# Side-chain swaps in a minibinder against serine O-acetyltransferase

A tyrosine flanked by aliphatic side chains marks the helical face of serine O-acetyltransferase, from Pseudomonadota, on which a 90-residue minibinder is modelled. All structures and effects on binding described here are computed predictions, not measurements.

Target sequence: MLTINSLDTCSRQELEAYASLIGNRGKLLSGAEIHPRSEIGRRFILDHGWGVVIGETSVIGDDCYMLGGVTLGAAGIAGNSSVKRHPTLGDRVQIGAFARIFGNIHIGNDVFIGTHCCVTYSIASGSIVTLRSETQVVRDGVTPHASDRTA

Starting binder: MELLTNLEIIETLNKIFNAAKGKIPASSVKKSDVKKLFKSLDKMTPEDYKSLAKDYRKLEKKLPSGAKHEMVLVMEYYGVDGYLGSSDLE

Computed backbone of the complex, before any changes:
Amino acid sequence: MLTINSLDTCSRQELEAYASLIGNRGKLLSGAEIHPRSEIGRRFILDHGWGVVIGETSVIGDDCYMLGGVTLGAAGIAGNSSVKRHPTLGDRVQIGAFARIFGNIHIGNDVFIGTHCCVTYSIASGSIVTLRSETQVVRDGVTPHASDRTA
Amino acid sequence: MELLTNLEIIETLNKIFNAAKGKIPASSVKKSDVKKLFKSLDKMTPEDYKSLAKDYRKLEKKLPSGAKHEMVLVMEYYGVDGYLGSSDLE
């Protein structure tokens, strides 16, 4: 007589298919895409996570915080390889909205990456990466609310 | 009739993803529990996902350290999964 466990249990192939189906539901509900093969540590916080993309070979350590619109992507136009090509993040990394991190690079522990930063090389632990912008330039033209000449 | 509680959803999701990755035996996941999970997920509203997230945060202290389900629940709480397709720029 066969045990209930041997007849009632799933194969790994079935579980991979179920994980894909569950993942597809989450993508449709959230607007964020996290590849099922990515490795994400404990206590990951995805805050306002619409528009997030986390690629297949991504690795994220513990206690990381990520805002929406962030991409962990591969560099350049992809070949047919499934090799490690996405970023590896250490522990306690904080990533501001719409930052883009590309390639097989390493982001060290305790790094802060500011909003809209584009990072394509490895960043040492404890670093703060920010995007600095100039004062806005306001010129004559069609502006609804910006120029003292059009108001 | 045989809908899962929030705790059972949390536990079943964790088992499926870890078993799919080979981190625990596939034999730890019953087909009947998978069927109940999908039936339960089909009935979830946004309010149900918020309730699930609140229960997850209550259970976090009682769950084994390093459990992968924390990540899975955060993803499901925000509706994020990343389990399909090439999501990268390749």
């Amino acid at each position: 007589m066969l045990t209930i466990n041997s007849l009632d249990t799933c194969s790994r192939q079935e579980l991979e298919a179920y994980a894909s189906l569950i993942g597809n539901r989450g993508k449709l509900l959230s607007g964020a895409e996290i590849h099922p093969r990515s490795e994400i540590g404990r206590r990951f916080i995805l805050d306002h996570g619409w528009g997030v993309v986390i690629g297949e070979t991504s690795v994220i350590g513990d206690d990381c915080y990520m805002l929406g619109g962030v991409t962990l992507g591969a560099a350049g136009i992809a070949g047919n390889s499934s090799v490690k090509r996405h970023p590896t993040l250490g522990d306690r990394v904080q990533i501001g909205a719409f930052a883009r991190i590309f390639g097989n690079i390493h982001i060290g522990n305790d790094v802060f990456i500011g909003t809209h930063c584009c990072v394509t090389y490895s960043i040492a632990s404890g670093s703060i990466v920010t995007l600095r912008s100039e004062t806005q330039v306001v010129r004559d033209g069609v502006t609804p609310h910006a120029s003292d000449r059009t108001a | 009739m045989e809908l899962l509680t929030n705790l059972e959803i949390i536990e079943t999701l964790n088992k499926i993803f870890n078993a799919a990755k080979g981190k625990i035996p596939a034999s730890s996941v019953k087909k009947s529990d998978v069927k109940k999970l999908f039936k339960s997920l089909d009935k979830m509203t946004p309010e149900d996902y918020k309730s699930l997230a609140k229960d997850y945060r209550k259970l976090e202290k009682k769950l084994p350290s390093g459990a992968k389900h924390e990540m899975v629940l955060v993803m499901e709480y925000y509706g994020v999964d990343g389990y399909l397709g090439s999501s990268d720029l390749e």

Initially, binder helices 1 and 2 cover target L15, Y18, A19 and I22. Each variant is compared with the reference, the best design up to that point. Residues belong to the binder unless marked as the target's.

## I16V/K23I/F38Y

I16V/K23I/F38Y is predicted to weaken binding. The shorter V16 no longer reaches target I22, and I23 gives up a salt bridge to target E39. Y38 hydrogen-bonds to the backbone of target Y18 but leaves target L21. New helix 4 contacts in the shifted pose apparently fail to compensate.

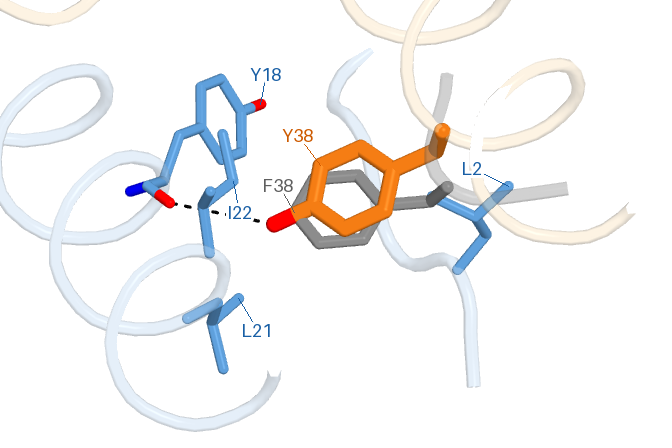
F38Y near target Y18, L21 and I22, with the old side chain gray, the new one orange and target residues blue. Only one of the repeated predictions is pictured each time, with dashes for its possible hydrogen bonds; the discussion ignores those that don't recur across predictions.

## K21E/G22A/F38K

A large predicted loss follows K21E/G22A/F38K. On helix 2, K38 keeps target Y18 but loses target L21 and I22, nonpolar neighbors that probably suit a charge poorly. E21 also drops the hydrogen bond to the backbone of target S38.

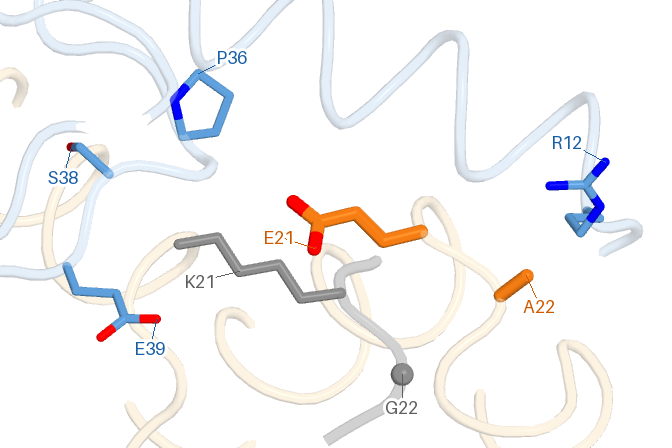
K21E and G22A with target R12, P36, S38 and E39.

## S27D/V29H/V74F

S27D/V29H/V74F is computed to be strongly unfavorable, and the complex cannot be modelled reliably. In the reference, loop residue V29 pairs its backbone with target C10 and rests against target L15. Histidine may fit poorly there, but the swaps cannot be separated.

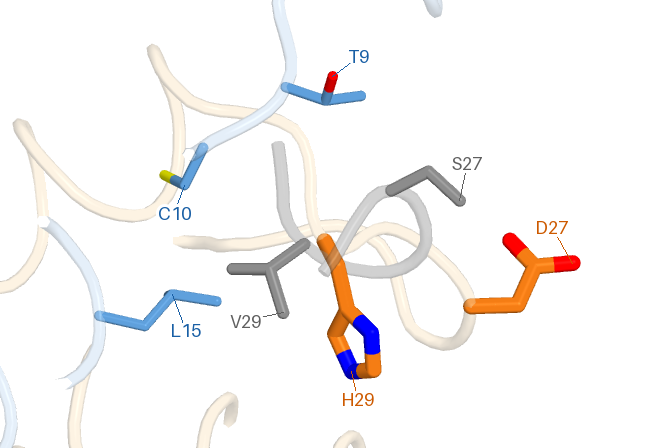
V29H and S27D superimposed on the reference pose, beside target T9, C10 and L15.

## G22V/S87Y

Predicted affinity falls sharply with G22V/S87Y, and again no dependable pose emerges. G22 only grazes target R12 and S87 has no lasting partner, so contacts do not explain the result. The loop after helix 1 may need a conformation that branched valine resists.

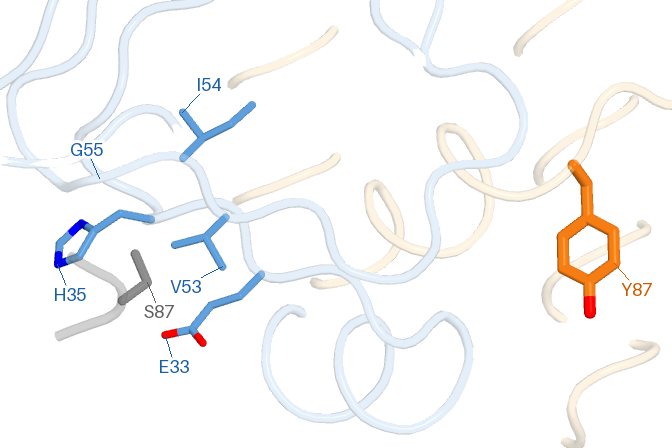
S87Y overlaid on the reference pose, with target E33, H35 and V53.

## K21L/Y78L/D81S

K21L/Y78L/D81S leaves predicted binding about the same. L21 exchanges a hydrogen bond to target S38 for packing against target R37, while L78 and S81 make only glancing contact. As the pose shifts, K23 loses its salt bridge and R57 reaches target R43 and F44, changes that may cancel.

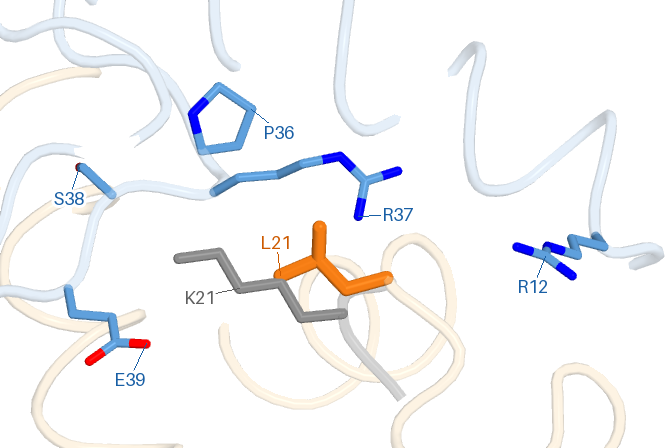
K21L beside target R37, S38 and E39.

## D42V/Y83M/S87K

D42V/Y83M/S87K is computed to be roughly neutral. V42 forfeits the salt bridge to target R25, and M83 and K87 offer little contact. Either that bridge contributes little, or new contacts with target R12, I34 and R43 offset its loss.

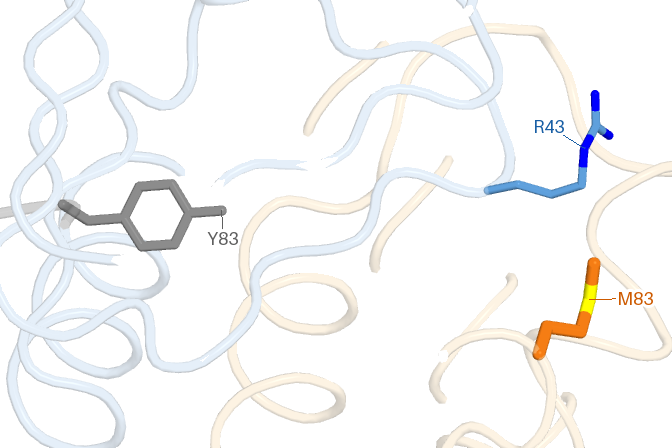
Y83M and target R43, with the old binder overlaid on the new pose.

## K61D/G66L/K68Q

K61D/G66L/K68Q is predicted to strengthen binding and becomes the reference. On helix 3, K61 has no stable partner, whereas D61 forms salt bridges with target R42 and R43. Q68, on helix 4, hydrogen-bonds to the backbone of target G41, and L66 makes no lasting contact. Charge complementarity is a plausible cause, although the pose also moves and no swap is tested alone.

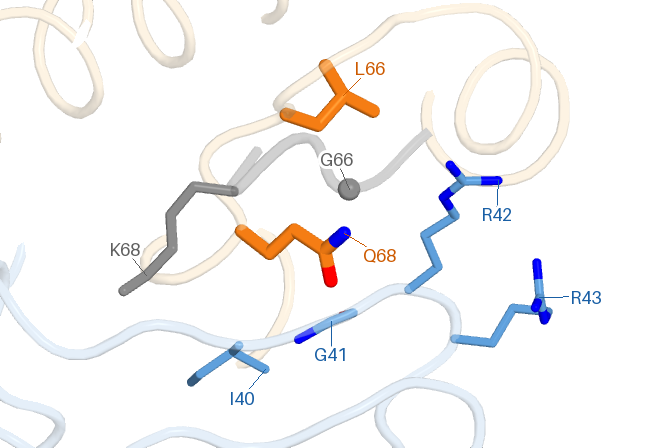
K68Q and G66L near target G41, R42 and R43, with the old binder overlaid on the new pose.

## L73K/Y77M

Predicted affinity falls with L73K/Y77M. On helix 4, K73 retains target G26 and S30 but loses the leucine's packing against target A32 and I34, while M77 still meets target L29. Reduced nonpolar contact, along with the loss of H69's hydrogen bonds to target S38, may account for the decline.

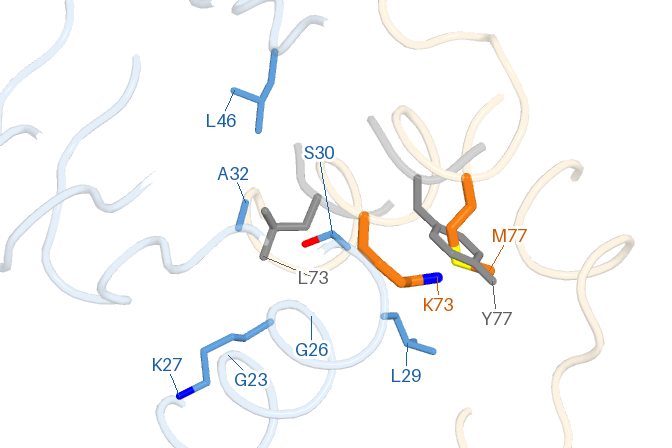
L73K and Y77M with target G26, L29, S30 and A32.

## A19G/E76S/Y78F

A19G/E76S/Y78F yields a predicted gain and is carried forward. S76 hydrogen-bonds to the backbone of target L46, replacing the glutamate's bond to target G49; a short, neutral side chain may fit this loop better. G19 and F78 contribute little direct contact, but K21, A26 and V29 gain contacts with target R12, L15 and C10, respectively.

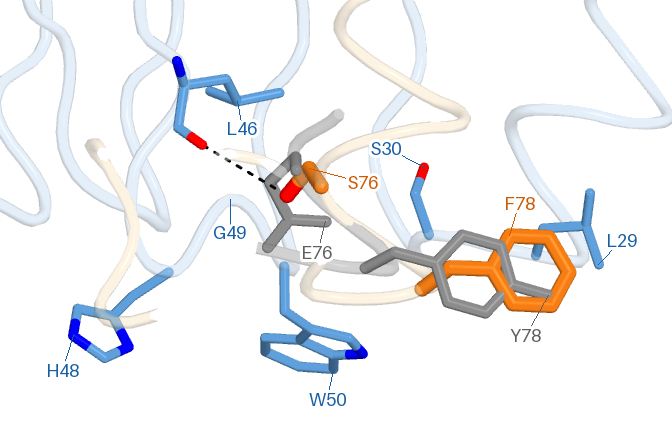
E76S and Y78F with target L29, L46 and G49.

## V72N/S76N/Y77K

V72N/S76N/Y77K is predicted to weaken binding greatly. N72 and K77 find backbone partners at target G41 and I34, but the earlier packing on target F44, L29 and S30 is given up. Position 76 also loses its hydrogen bond to target L46, and K21 its bond to target S38. The new polar contacts seemingly do not repay these losses.

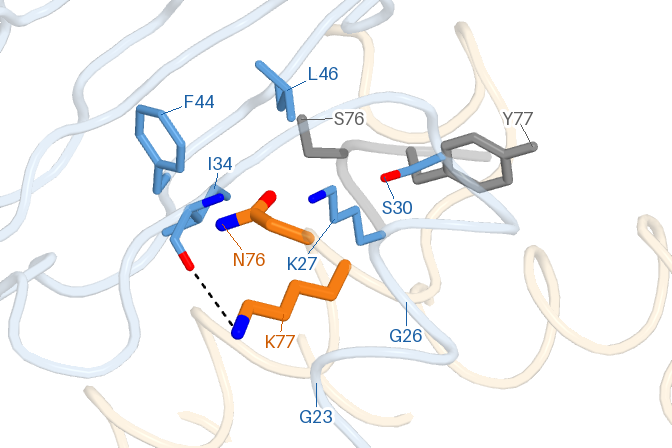
Y77K and S76N near target G26, I34 and L46, with the old binder overlaid on the new pose.

## Q68V/Y77H

Predicted affinity is essentially unchanged by Q68V/Y77H. Position 68 releases target R42 and position 77 releases target L29 and S30, while the L63 backbone gains a hydrogen bond to target R42. The lost packing appears replaceable in this pose.

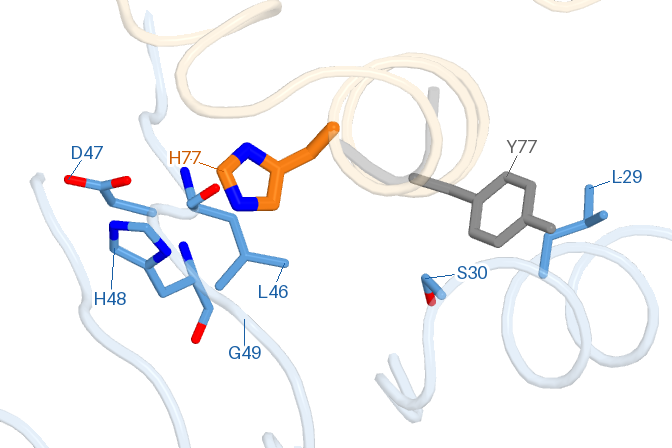
Y77H with target L29, S30 and L46.

## A20T/A26N/L41V

A20T/A26N/L41V is computed to be unfavorable. On helix 1, T20 loses the alanine's backbone hydrogen bond to target R12 and its contact with target E16. This may outweigh N26's new bond to target C10 and V41's added packing against target R25.

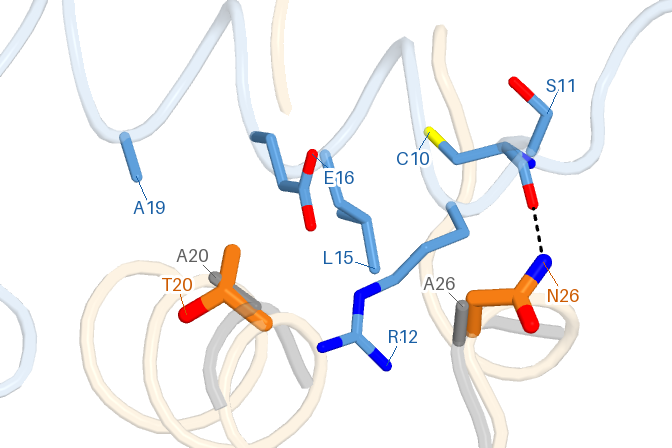
A26N and A20T beside target C10, R12, L15 and E16.

## K21N/H69W

K21N/H69W brings a predicted loss. The shorter, neutral N21 gives up hydrogen bonds to target R12 and S38 and a salt bridge to target E39, which K23 also loses. W69 trades target I34 for target P36. The missing polar network is a likely cause.

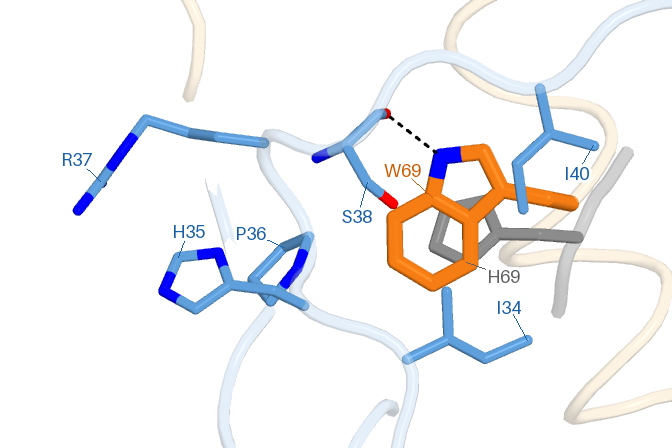
H69W with target I34, P36 and I40.

## K23N/H69M

Binding is predicted to weaken with K23N/H69M. N23 cannot form the salt bridge to target E39, and K21 loses its bonds to target S38 and E39. M69 only brushes the loop where histidine lies against target I34 and I40, so both charge and fit may suffer.

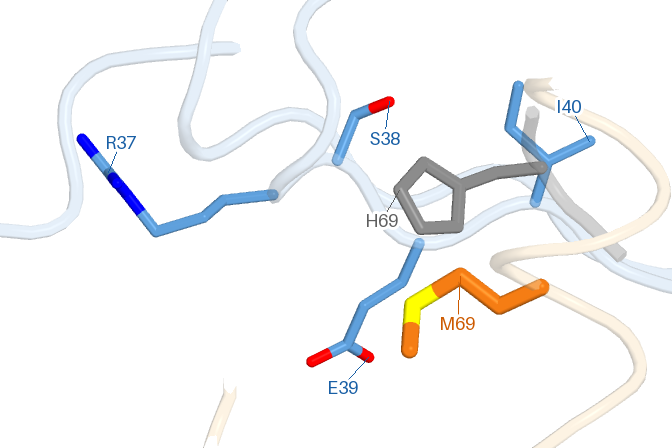
H69M near target S38, E39 and I40, with the old binder overlaid on the new pose.

## V72N/L73K

Predicted affinity rises with V72N/L73K, which becomes the reference. N72 leaves target F44 to hydrogen-bond with the backbone of target I40 and G41. K73 lays its aliphatic stem against target I34 and I40 and bonds to the backbone of target P36 and S38. In the shifted pose, E60 gains a salt bridge to target R43.

Each swap appears earlier in an unfavorable variant that also replaces Y77. Their value may therefore depend on each other, on retaining Y77, or on other neighbors such as S76.

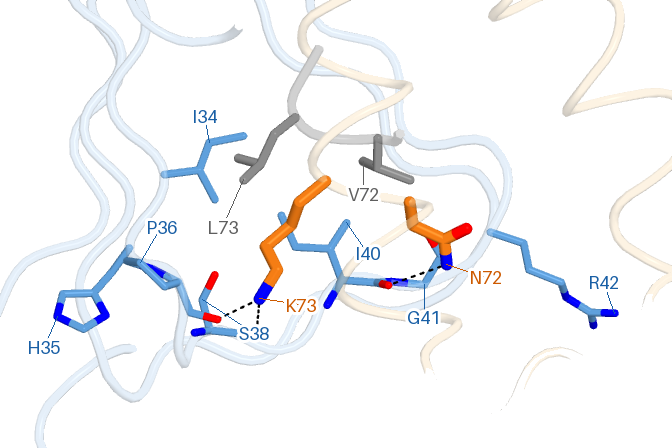
L73K and V72N near target P36, S38, I40 and G41, with the old binder overlaid on the new pose.

## K30N/F38M/E60Y

K30N/F38M/E60Y produces a large predicted loss. Y60 cannot keep the salt bridge to target R43, D61 loses its bridge to target R42, and M38 no longer reaches target L21. N30 remains peripheral, which points toward the other two swaps without distinguishing them.

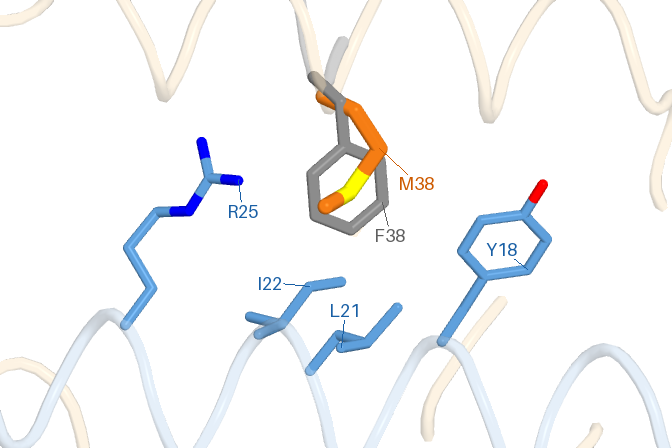
F38M with target Y18, L21, I22 and R25.

## A20I/F78M

A20I/F78M is computed to be markedly unfavorable. I20 keeps the alanine's contacts and M78 settles against target I22, so local contacts do not explain the outcome. Extra bulk may displace other residues, since I16 leaves target Y18, and K21 and Y49 lose hydrogen bonds to target R12 and R25.

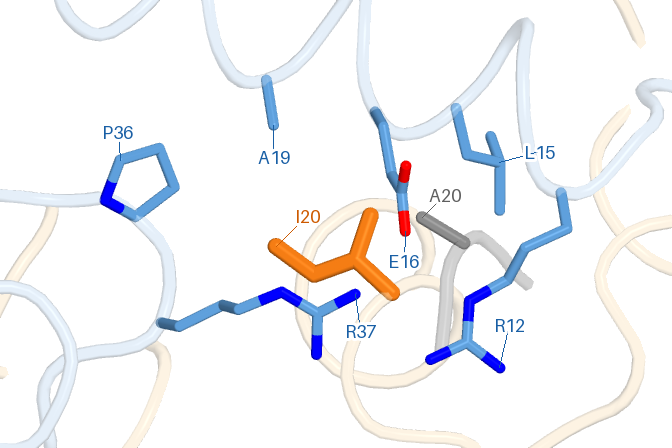
A20I beside target R12, L15, E16 and A19.

## The resulting design and the target's preferences

The best design overall is the V72N/L73K variant, which also carries K61D/G66L/K68Q and A19G/E76S/Y78F. Its predicted binding is far stronger than the starting binder's, and its interface is modelled with confidence.

Final binder: MELLTNLEIIETLNKIFNGAKGKIPASSVKKSDVKKLFKSLDKMTPEDYKSLAKDYRKLEDKLPSLAQHEMNKVMSYFGVDGYLGSSDLE

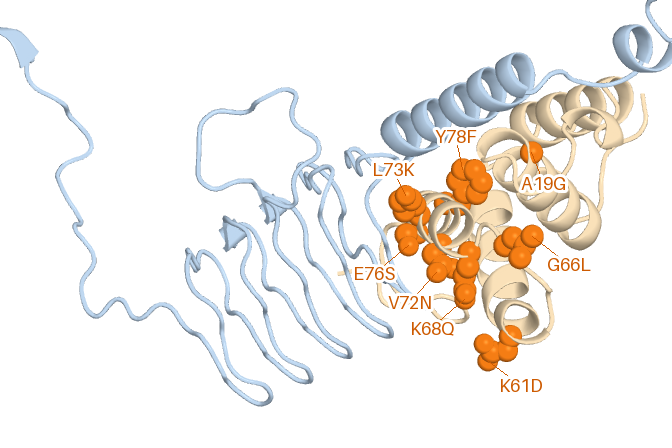
The final complex, with the target pale blue, the binder pale orange and side chains that differ from the start as orange spheres.

The predictions favor nonpolar coverage of target L15, Y18, A19, L21 and I22 by binder L13, I16, F17, V34 and F38, with a small alanine at position 20. The backbones of V29 and K31 pair with target C10 and D8.

Along the target's loop, they favor acids at binder positions 60 and 61, facing target R42 and R43. Hydrogen-bonding side chains on helix 4 (H69, N72, K73 and S76) engage the loop's backbone, and aromatic Y77 spans target G26 to I34.

Because the swaps come in groups, the cautions are inferences. The predictions disfavor variants that replace F38, enlarge A20, remove the acid at 60, put lysine at 77, or add bulk at G22 or V29. New contacts alone do not ensure a predicted gain when established ones are lost elsewhere.